# Fitting a nanobody to a lytic transglycosylase domain

How does one binder satisfy a surface that mixes exposed aromatic rings, charged side chains and loops with backbone groups open to water? Covering the rings rewards nonpolar contact, but each polar group buried along the way needs a new partner. That is the problem at this site on a lytic transglycosylase domain-containing protein from Micrococcus.

The target sequence, possibly a single domain, is: MGLLRDLFSRSSSGAVEVLAARLENAPAIVAAAGRADMPVSVAAALAELESGGRNVFGRDRGGVFATPGAPPVAVTRERVAELRRRVAAGETSNGVGPAQITWPPFFDRADAEGLDLAEPEDNLTLGLRILHEHAAGDLSSDGLERAGTLYNAGTLAGGVTGYGRRLARATRQLAGRLGEPAYPSSSVHKAGAT

The starting nanobody is: QVQLAESGGGLVQPGGSLRLSCSASGGDVDAYVMGWYRQAPGKQRELVASIMSILSIMTNYADSVKGRFTISRDNVEKRVYLEMNNLKPEDTAVYYCNAQRRFENYWGQGTQVTVSS

A model of the two together, with the target as the first chain:
């Protein structure tokens, strides 16, 4: 117990305090970063851009639980099940939770990986695993721009998007606040991999 | 605007096979979640299978069709297929091609599949 507690006291607690100043679910963000083998700065940037870390459904036009002019609907297990049923019936999908997981193949992936999409940590873990796959080992600013573009737009055919550029910028800003090392271009190794 | 057109429906005996095809045109269809839905008379429309082809191909199937149906995609021809094997009377429905991404949801006109002896 002492070693695990000491680790949380020294690194996880500090990162949580930094993120909690501006993001909801900061403990879940930090934990999901570790589970997905991603820097906390990347996890925090994704959460910031998608939801501010909030456990809500998105605002996709026409999507389940998206009402124009209304506040976002809070995620519950019952509501995730309801969204999945309605999407399976042909209704327009919507983002689920802090990472805004939107599509039935990702819902099935969550099930296969034992992840509860209604739980912020599990939700973020899945989103970060998807982003990690898009990055293909390149966490430089250029790599994150492309990975973020794939995450949000689903294609690079039109080049890097504003979303991709915002993800890379937010990552740099958050890395500075967290005291993380800079990530070099194209030969990046994850700091926590050792 | 994405336009979708289904083909390959028809009448088949139980245990038989059919292959549905959906041609897609307009936009960058590679960015869409492509899917097949079906609607039997008096029933709610239901998702049969969906496919994403971003970095790795990911699929989703309704429990009732797992192991019998296969969704696939040809990015060169811009087509999505549903290979249906070991067909049963309960598979009788109009089958619809669907393309979705954020803020966009497009449907084909549907193709009838009838499984009857």
């Amino acid at each position: 117990m002492g070693l695990l507690r000491d680790l949380f006291s020294r690194s996880s607690s500090g990162a949580v305090e930094v993120l909690a100043a501006r993001l909801e679910n900061a403990p879940a963000i930090v934990a999901a970063a570790g589970r997905a083998d991603m820097p906390v700065s990347v996890a925090a940037a994704l959460a910031e851009l998608e939801s501010g870390g909030r456990n809500v459904f998105g605002r996709d036009r026409g999507g389940v639980f998206a009402t124009p002019g209304a506040p976002p609907v809070a995620v519950t297990r019952e509501r995730v099940a309801e969204l999945r049923r309605r999407v399976a019936a042909g209704e327009t999908s919507n983002g689920v939770g802090p990472a805004q997981i939107t599509w039935p193949p990702f819902f099935d992936r969550a099930d296969a990986e034992g992840l509860d999409l209604a739980e912020p940590e599990d939700n973020l873990t899945l989103g970060l695993r998807i982003l990690h796959e898009h990055a293909a080992g390149d966490l430089s600013s250029d790599g994150l721009e492309r990975a973020g573009t794939l995450y949000n737009a689903g294609t690079l055919a039109g080049g890097v998007t504003g979303y991709g550029r915002r993800l890379a910028r937010a990552t740099r800003q958050l890395a500075g606040r967290l005291g993380e090392p800079a990530y070099p271009s194209s030969s990046v190794h994850k700091a926590g991999a050792t | 605007q994405v336009q979708l057109a289904e083909s390959g429906g028809g009448l088949v005996q139980p245990g038989g096979s059919l292959r549905l095809s959906c041609s897609a045109s307009g936009g960058d269809v590679d960015a869409y979640v492509m899917g097949w839905y079906r609607q039997a008379p008096g029933k709610q429309r239901e998702l049969v299978a969906s496919i994403m082809s971003i970095l790795s191909i990911m699929t989703n199937y309704a429990d009732s069709v797992k192991g019998r149906f296969t969704i696939s995609r040809d990015n060169v021809e811009k087509r999505v297929y549903l290979e249906m094997n070991n067909l049963k009377p309960e598979d009788t429905a109009v089958y619809y091609c669907n393309a979705q991404r954020r803020f966009e949801n497009y449907w084909g006109q549907g193709t009838q599949v009838t499984v009857s002896s």

Residues are numbered sequentially along each chain, not by an antibody scheme. All structures and effects here are a structural model's predictions, plausible but unverified by experiment. Each round tests a swap against the baseline, the best design so far.

## 1. R102N in CDR3

The binder's Arg102 forms a salt bridge with Glu50, in a target helix. Can a shorter, neutral asparagine stand in for it?

The calculation disfavors the swap. Asn102 hydrogen-bonds to the backbone of the target's Asn152, and contacts shift elsewhere in the interface, but the salt bridge is gone. The new bond probably cannot repay that loss.

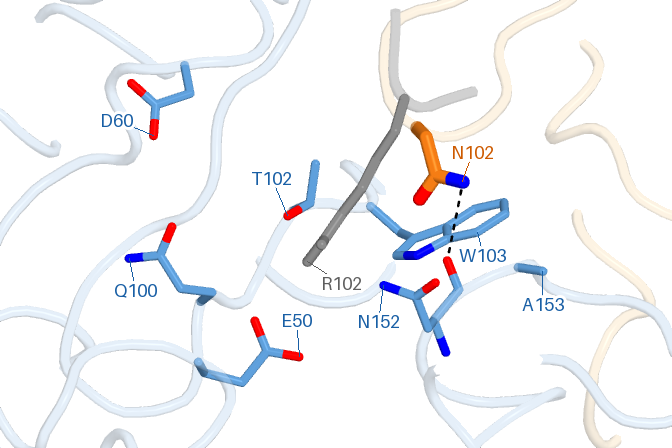
R102N near the target's Glu50, Asp60 and Asn152, with the old side chain gray, the new one orange and target residues blue. Here and below, any dashes link polar atoms that lie close in one sampled model; some don't hold up in repeat predictions, and the text doesn't count them.

## 2. A31I in CDR1

The binder's Ala31 rests against Thr155 in a target loop. What happens when its methyl group grows into isoleucine?

This is disfavored. Ile31 still meets Thr155, but the binder's Asp28 loses its hydrogen bond to that threonine. The added bulk may nudge the loops out of register.

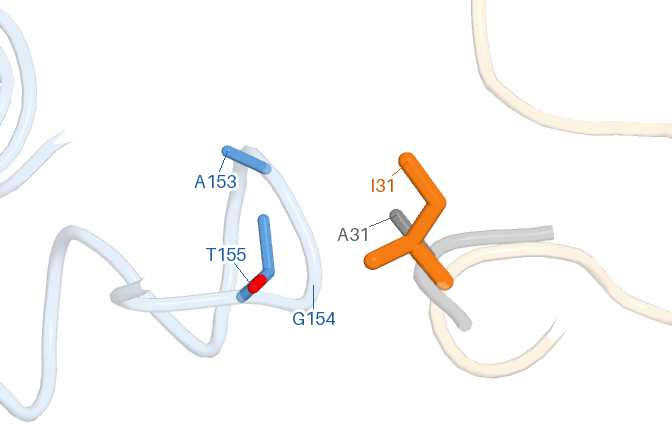
A31I beside the target's Ala153, Gly154 and Thr155.

## 3. F103L in CDR3

The binder's Phe103 lies against the target's charged loop residues Asp60 and Arg61. Does leucine serve in place of the ring?

The calculation strongly disfavors it. Leu103 touches the same residues, so the contacts do not explain the drop. Perhaps a flat ring suits arginine better than a branched hydrocarbon does.

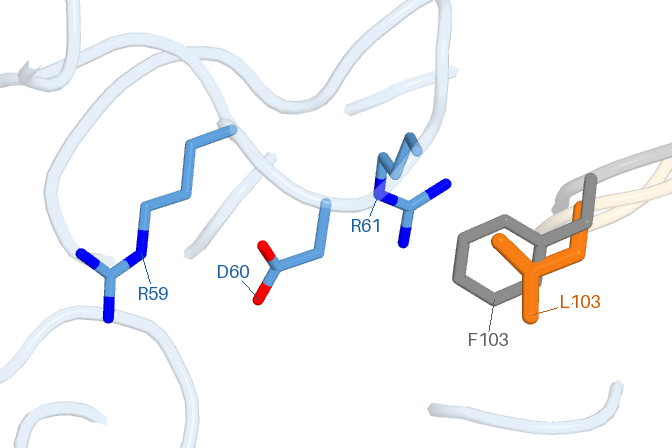
F103L beside the target's Asp60 and Arg61.

## 4. V33W in CDR1

The binder's Val33 sits against the target's Trp103. How does that ring respond to another tryptophan?

The swap is heavily disfavored, and the model no longer places the binder reliably. An indole probably needs more room than valine leaves.

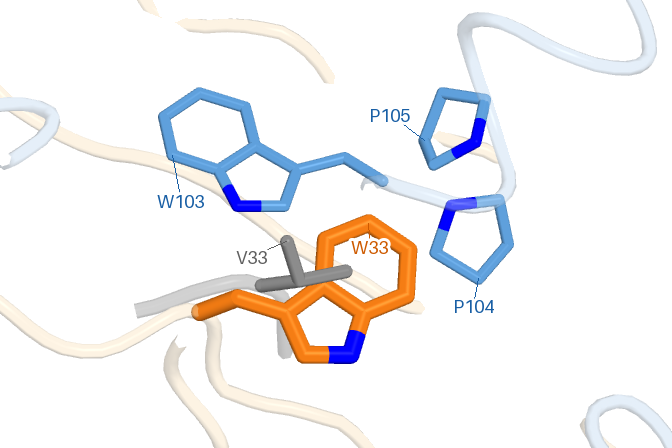
V33W near the target's Trp103, Pro104 and Pro105.

## 5. F103N in CDR3

The binder's Phe103 still covers the target's Asp60 and Arg61. What if it becomes a polar amide?

The calculation favors this, and F103N enters the baseline. Asn103 keeps contact with Arg61 and hydrogen-bonds to its backbone. The loop seems to prefer a polar partner to a nonpolar cover.

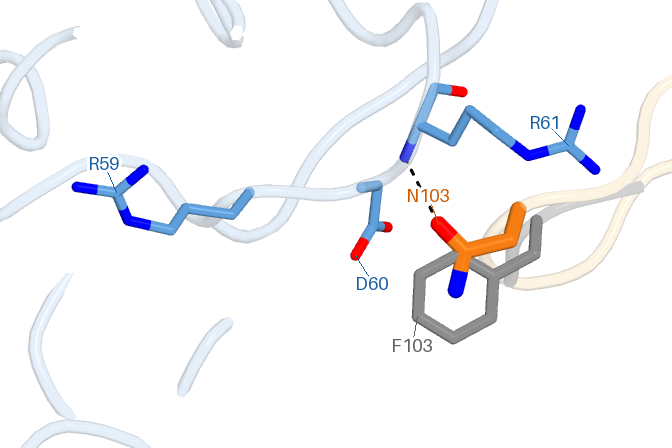
F103N beside the target's Asp60 and Arg61.

## 6. Q100H in CDR3

The binder's Gln100 hydrogen-bonds to the backbone of the target's Ser93 and leans on its Trp103. Can histidine, both polar and aromatic, do these jobs?

It is strongly disfavored, with no dependable binding arrangement predicted. A rigid ring may be unable to put its hydrogen-bonding atoms where the flexible glutamine does.

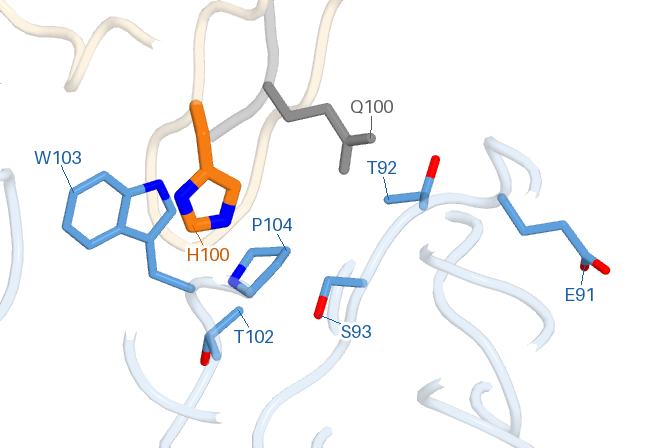
Q100H near the target's Ser93 and Trp103.

## 7. M52K in CDR2

The binder's Met52 nestles among the target's Trp103, Pro105 and Phe106. Lysine is similarly long and flexible, so are the two interchangeable?

The calculation disfavors lysine by a wide margin and leaves the docking uncertain. Burying a charge in this nonpolar patch probably costs more than the nearby rings can return.

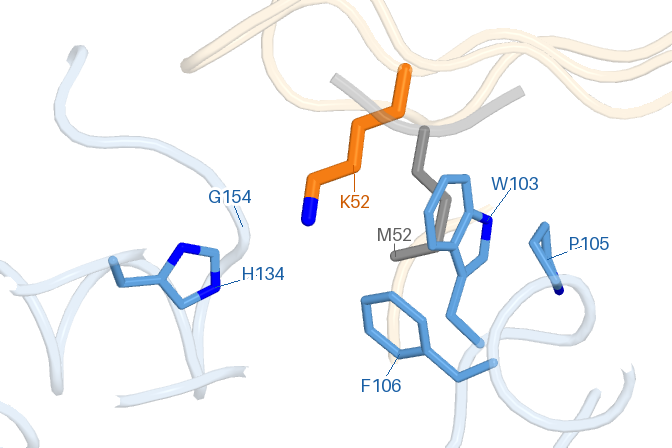
M52K among the target's Trp103, Pro105 and Phe106.

## 8. L55V in CDR2

In the baseline, the binder's Leu55 contacts His134 on a target helix. What does a shorter valine do here?

Valine is disfavored. It touches Glu133 as well as His134, so no lost partner explains the result. Its earlier branching may fit the helix surface or its own loop less comfortably.

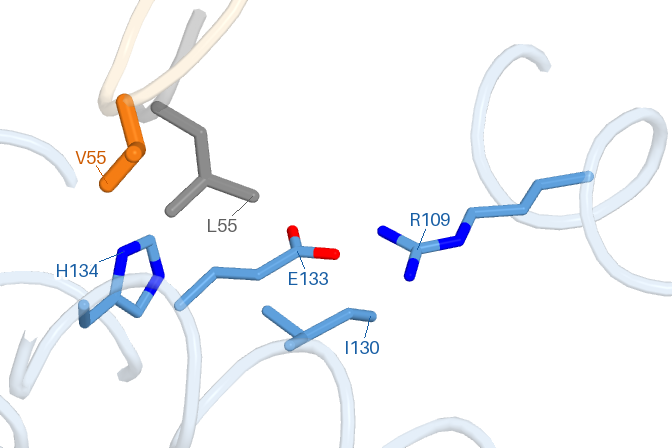
L55V beside the target's Glu133 and His134.

## 9. Q100K in CDR3

The binder's Gln100 links the target's Ser93 backbone and Trp103 ring. Could lysine, a flexible hydrogen-bond donor, take over?

This swap is sharply disfavored, and the model settles on no trustworthy complex. Since histidine fares similarly, the position likely depends on the reach and geometry of glutamine's neutral amide.

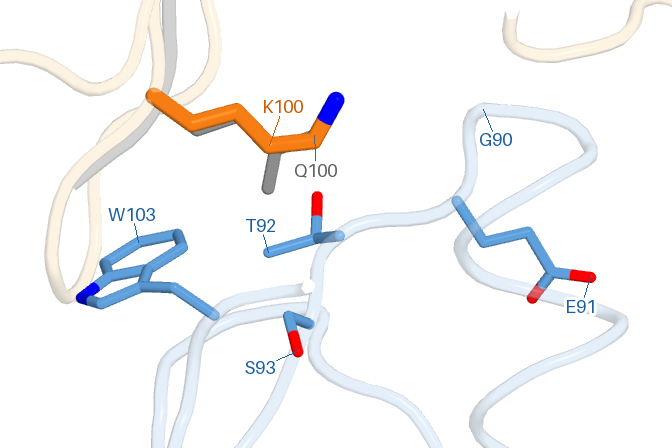
Q100K near the target's Thr92, Ser93 and Trp103.

## 10. A31G in CDR1

The binder's Ala31 meets the target's Thr155 with just a methyl group. What follows from removing it?

Glycine is favored by the calculation, so the baseline now carries A31G/F103N. Gly31 only grazes the target's Ala153, Gly154 and Thr155. The gain may come from relieved crowding or from a backbone shape that glycine adopts more easily.

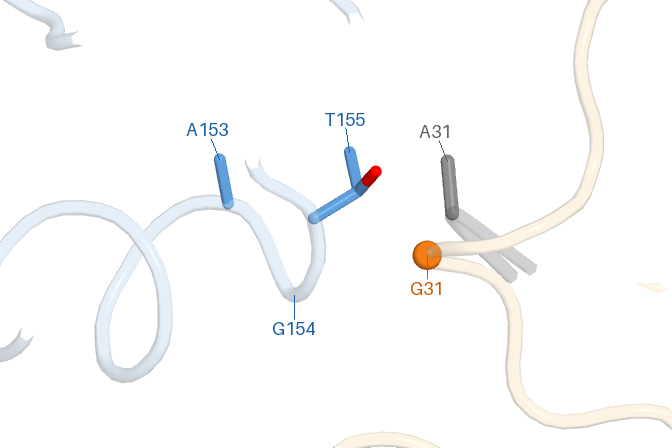
A31G beside the target's Ala153, Gly154 and Thr155.

## 11. I54L in CDR2

The binder's Ile54 now touches the target's Leu150 and Gly154. Does moving the side chain's branch point matter?

The calculation is essentially indifferent, and Ile54 stays. Leu54 keeps Gly154 and trades Leu150 for Phe106 and His134, apparently an even exchange of packing.

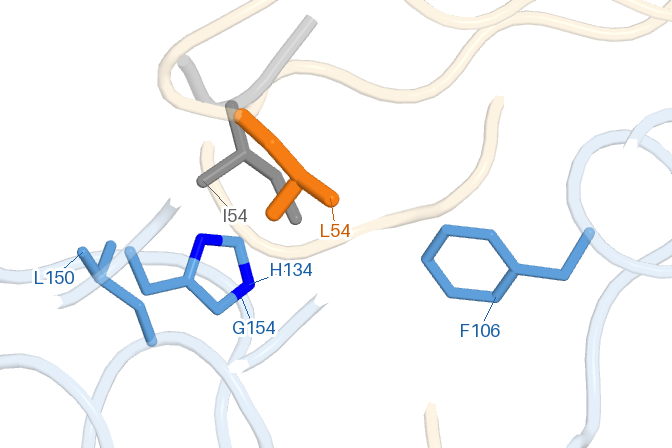
I54L among the target's Phe106, His134, Leu150 and Gly154.

## 12. D28F in CDR1

In the current baseline, the binder's Asp28 merely brushes the target's Ala157. What difference does a large nonpolar ring make?

The swap is neither favored nor disfavored, so Asp28 remains. Phe28 does settle against Ala157, but this contact, probably at the rim of the interface, seems to add little.

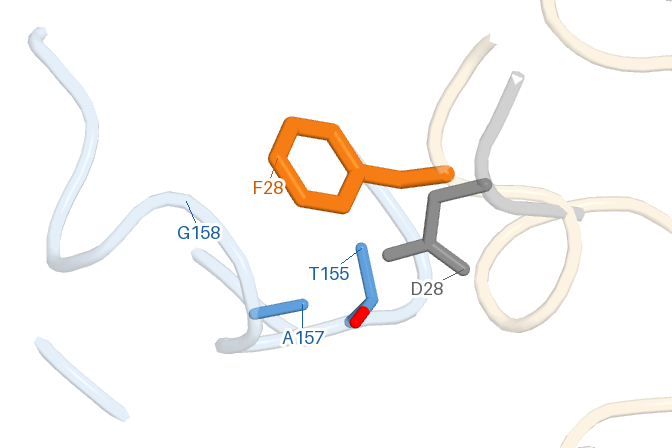
D28F near the target's Thr155, Ala157 and Gly158.

## 13. S50D in CDR2

The binder's Ser50 lies just within reach of the target's Pro104 and Pro105. How does aspartate fare there?

It is strongly disfavored, and the binder's placement becomes doubtful. Prolines have no backbone NH to offer a carboxylate, so the larger, charged group would likely be buried without a partner.

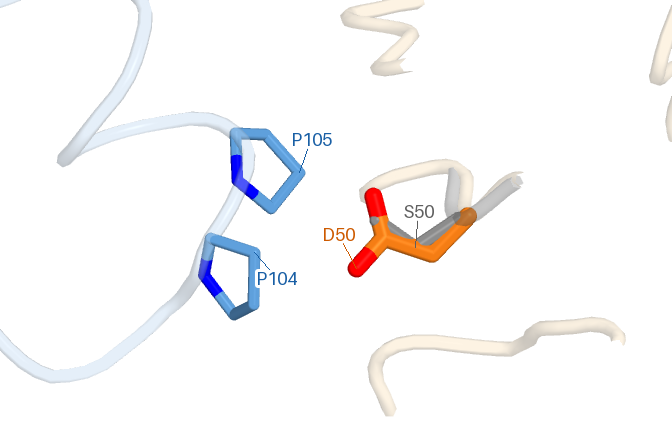
S50D, laid onto the earlier design's pose, beside the target's Pro104 and Pro105.

## 14. N105A in CDR3

The binder's Asn105 hydrogen-bonds to Thr92 in a target loop. What is the effect of trimming it to alanine?

The calculation weighs heavily against the swap and yields no convincing complex. Alanine's side chain cannot make that bond, which may help anchor CDR3.

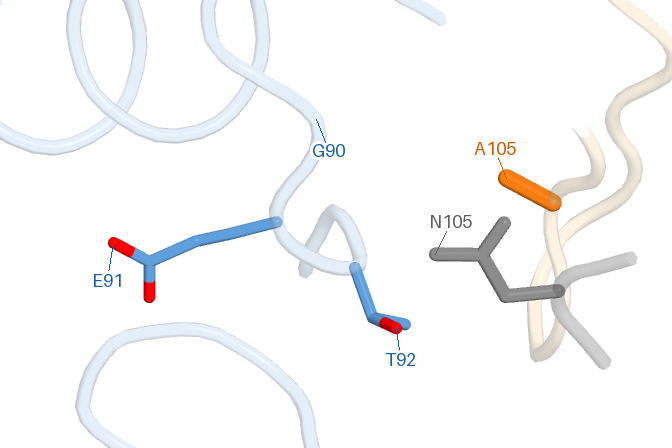
N105A beside the target's Gly90, Glu91 and Thr92.

## 15. G31T in CDR1

The binder's Gly31 skims the target from Ala153 to Thr155. What does threonine, with its hydroxyl, bring to this spot?

The swap is disfavored. Thr31 presses on Thr155 with no predicted hydrogen bond, so it appears to add bulk without a polar reward.

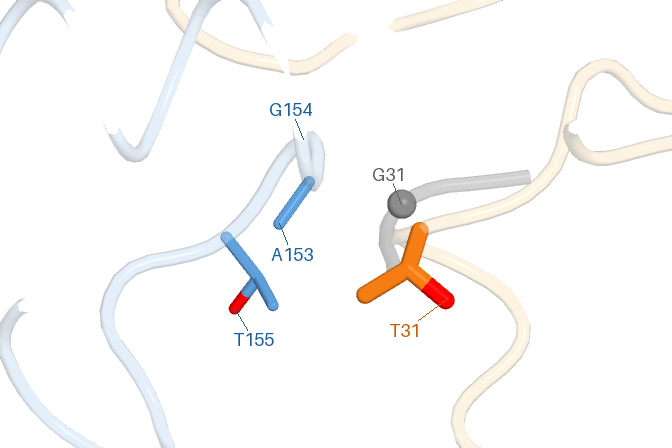
G31T beside the target's Ala153, Gly154 and Thr155.

## 16. V33Q in CDR1

The binder's Val33 offers the target's Trp103 a compact hydrocarbon surface. How does a flexible, polar glutamine compare?

Glutamine is heavily disfavored, leaving the model unsure where the binder sits. Both replacements tried here are larger than valine, which suggests a tight space, and burying an amide may add to the cost.

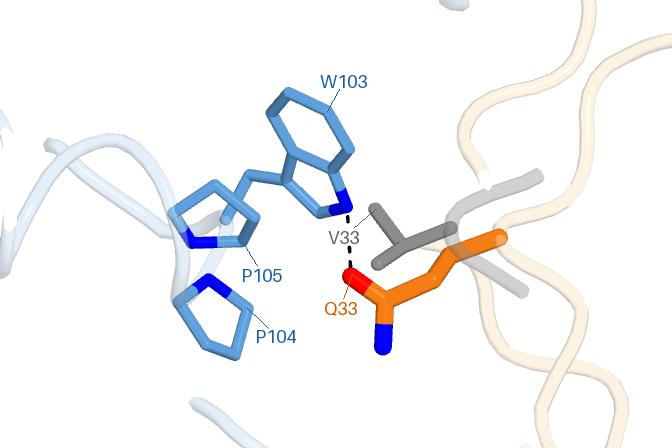
V33Q near the target's Trp103, Pro104 and Pro105.

## 17. G31S in CDR1

The binder's Gly31 has only glancing contact with the target's Ala153, Gly154 and Thr155. Is serine, the smallest polar option, a match for this position?

The calculation disfavors it. Ser31 lies against Thr155, as alanine, isoleucine and threonine do in earlier designs. Glycine is preferred over them all, suggesting that even a small side chain gets in the way.

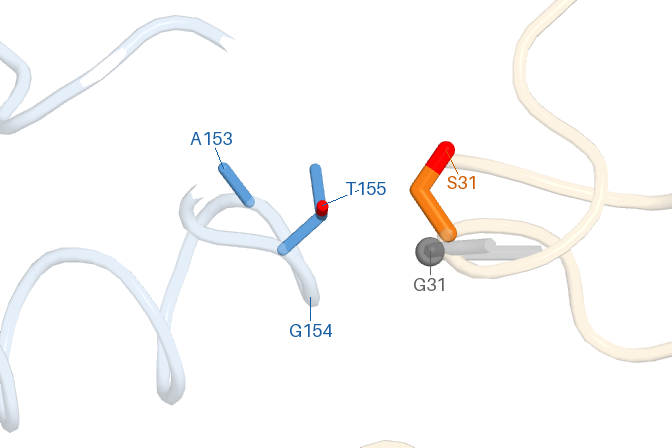
G31S beside the target's Ala153, Gly154 and Thr155.

## 18. N103S in CDR3

The binder's Asn103 hydrogen-bonds to the backbone of the target's Arg61. What changes with a shorter hydroxyl side chain?

Serine is favored and joins the baseline. Ser103 keeps the bond and lies against Arg61, while the binder's Asn105 gains a hydrogen bond to the target's Gly90 backbone. The smaller residue may let CDR3 settle more snugly.

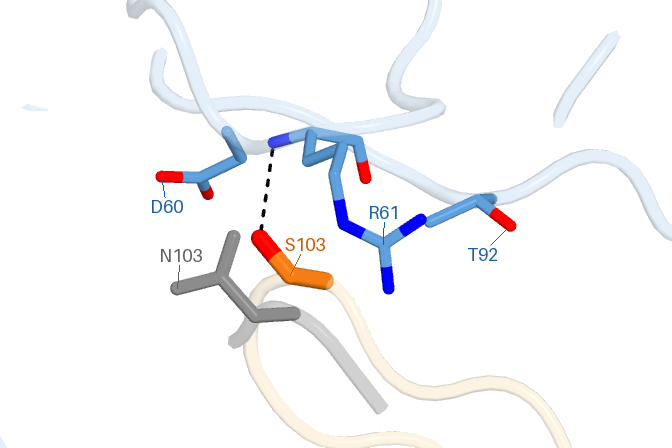
N103S near the target's Asp60, Arg61 and Thr92.

## What the target asks of a binder

The best design carries A31G/F103S. The calculation favors it greatly over the start and models its interface with confidence.

Its sequence is: QVQLAESGGGLVQPGGSLRLSCSASGGDVDGYVMGWYRQAPGKQRELVASIMSILSIMTNYADSVKGRFTISRDNVEKRVYLEMNNLKPEDTAVYYCNAQRRSENYWGQGTQVTVSS

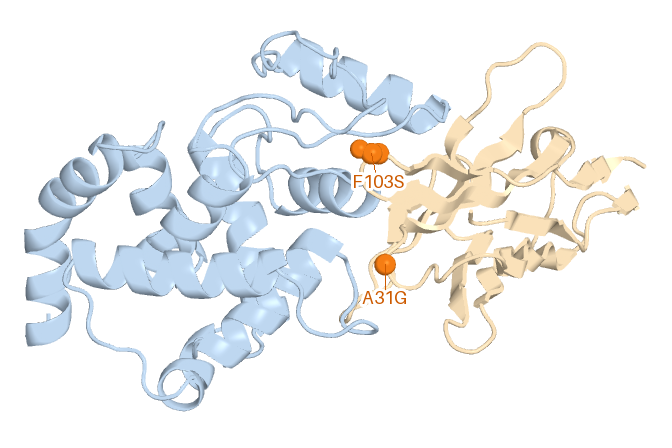
The whole final complex, with the target pale blue, the binder pale orange and side chains that differ from the start as orange spheres.

Against the target's Trp103, Pro105 and Phe106, the predictions favor close, nonpolar packing: a compact valine at binder position 33 and methionine at 52, with a small, neutral serine nearby at 50. Toward the target's His134, either isoleucine or leucine suits position 54, and leucine is preferred to valine at 55.

For CDR3, they favor well-placed polar groups. The binder's Gln100 bonds to the target's Ser93 backbone, Arg102 forms salt bridges with Glu50 and Asp60, Ser103 bonds to the Arg61 backbone, and Asn105 reaches Thr92 and Gly90. Beside the target's Thr155, glycine is the favored choice at binder position 31.

The framework also contributes, although no round tests it. The binder's Tyr37 and Leu47 hydrogen-bond to the backbone of the target's Val87 and Ala88, respectively, Asn60 bonds to Asp108, and Trp107 covers Gly90.

The predictions argue against extra bulk at binder positions 31 and 33, charge at 50 or 52, a nonpolar side chain at 103, and giving up the polar contacts at 100, 102 and 105. Here, matching each group's size and chemistry to its partner appears to matter more than touching more of the target.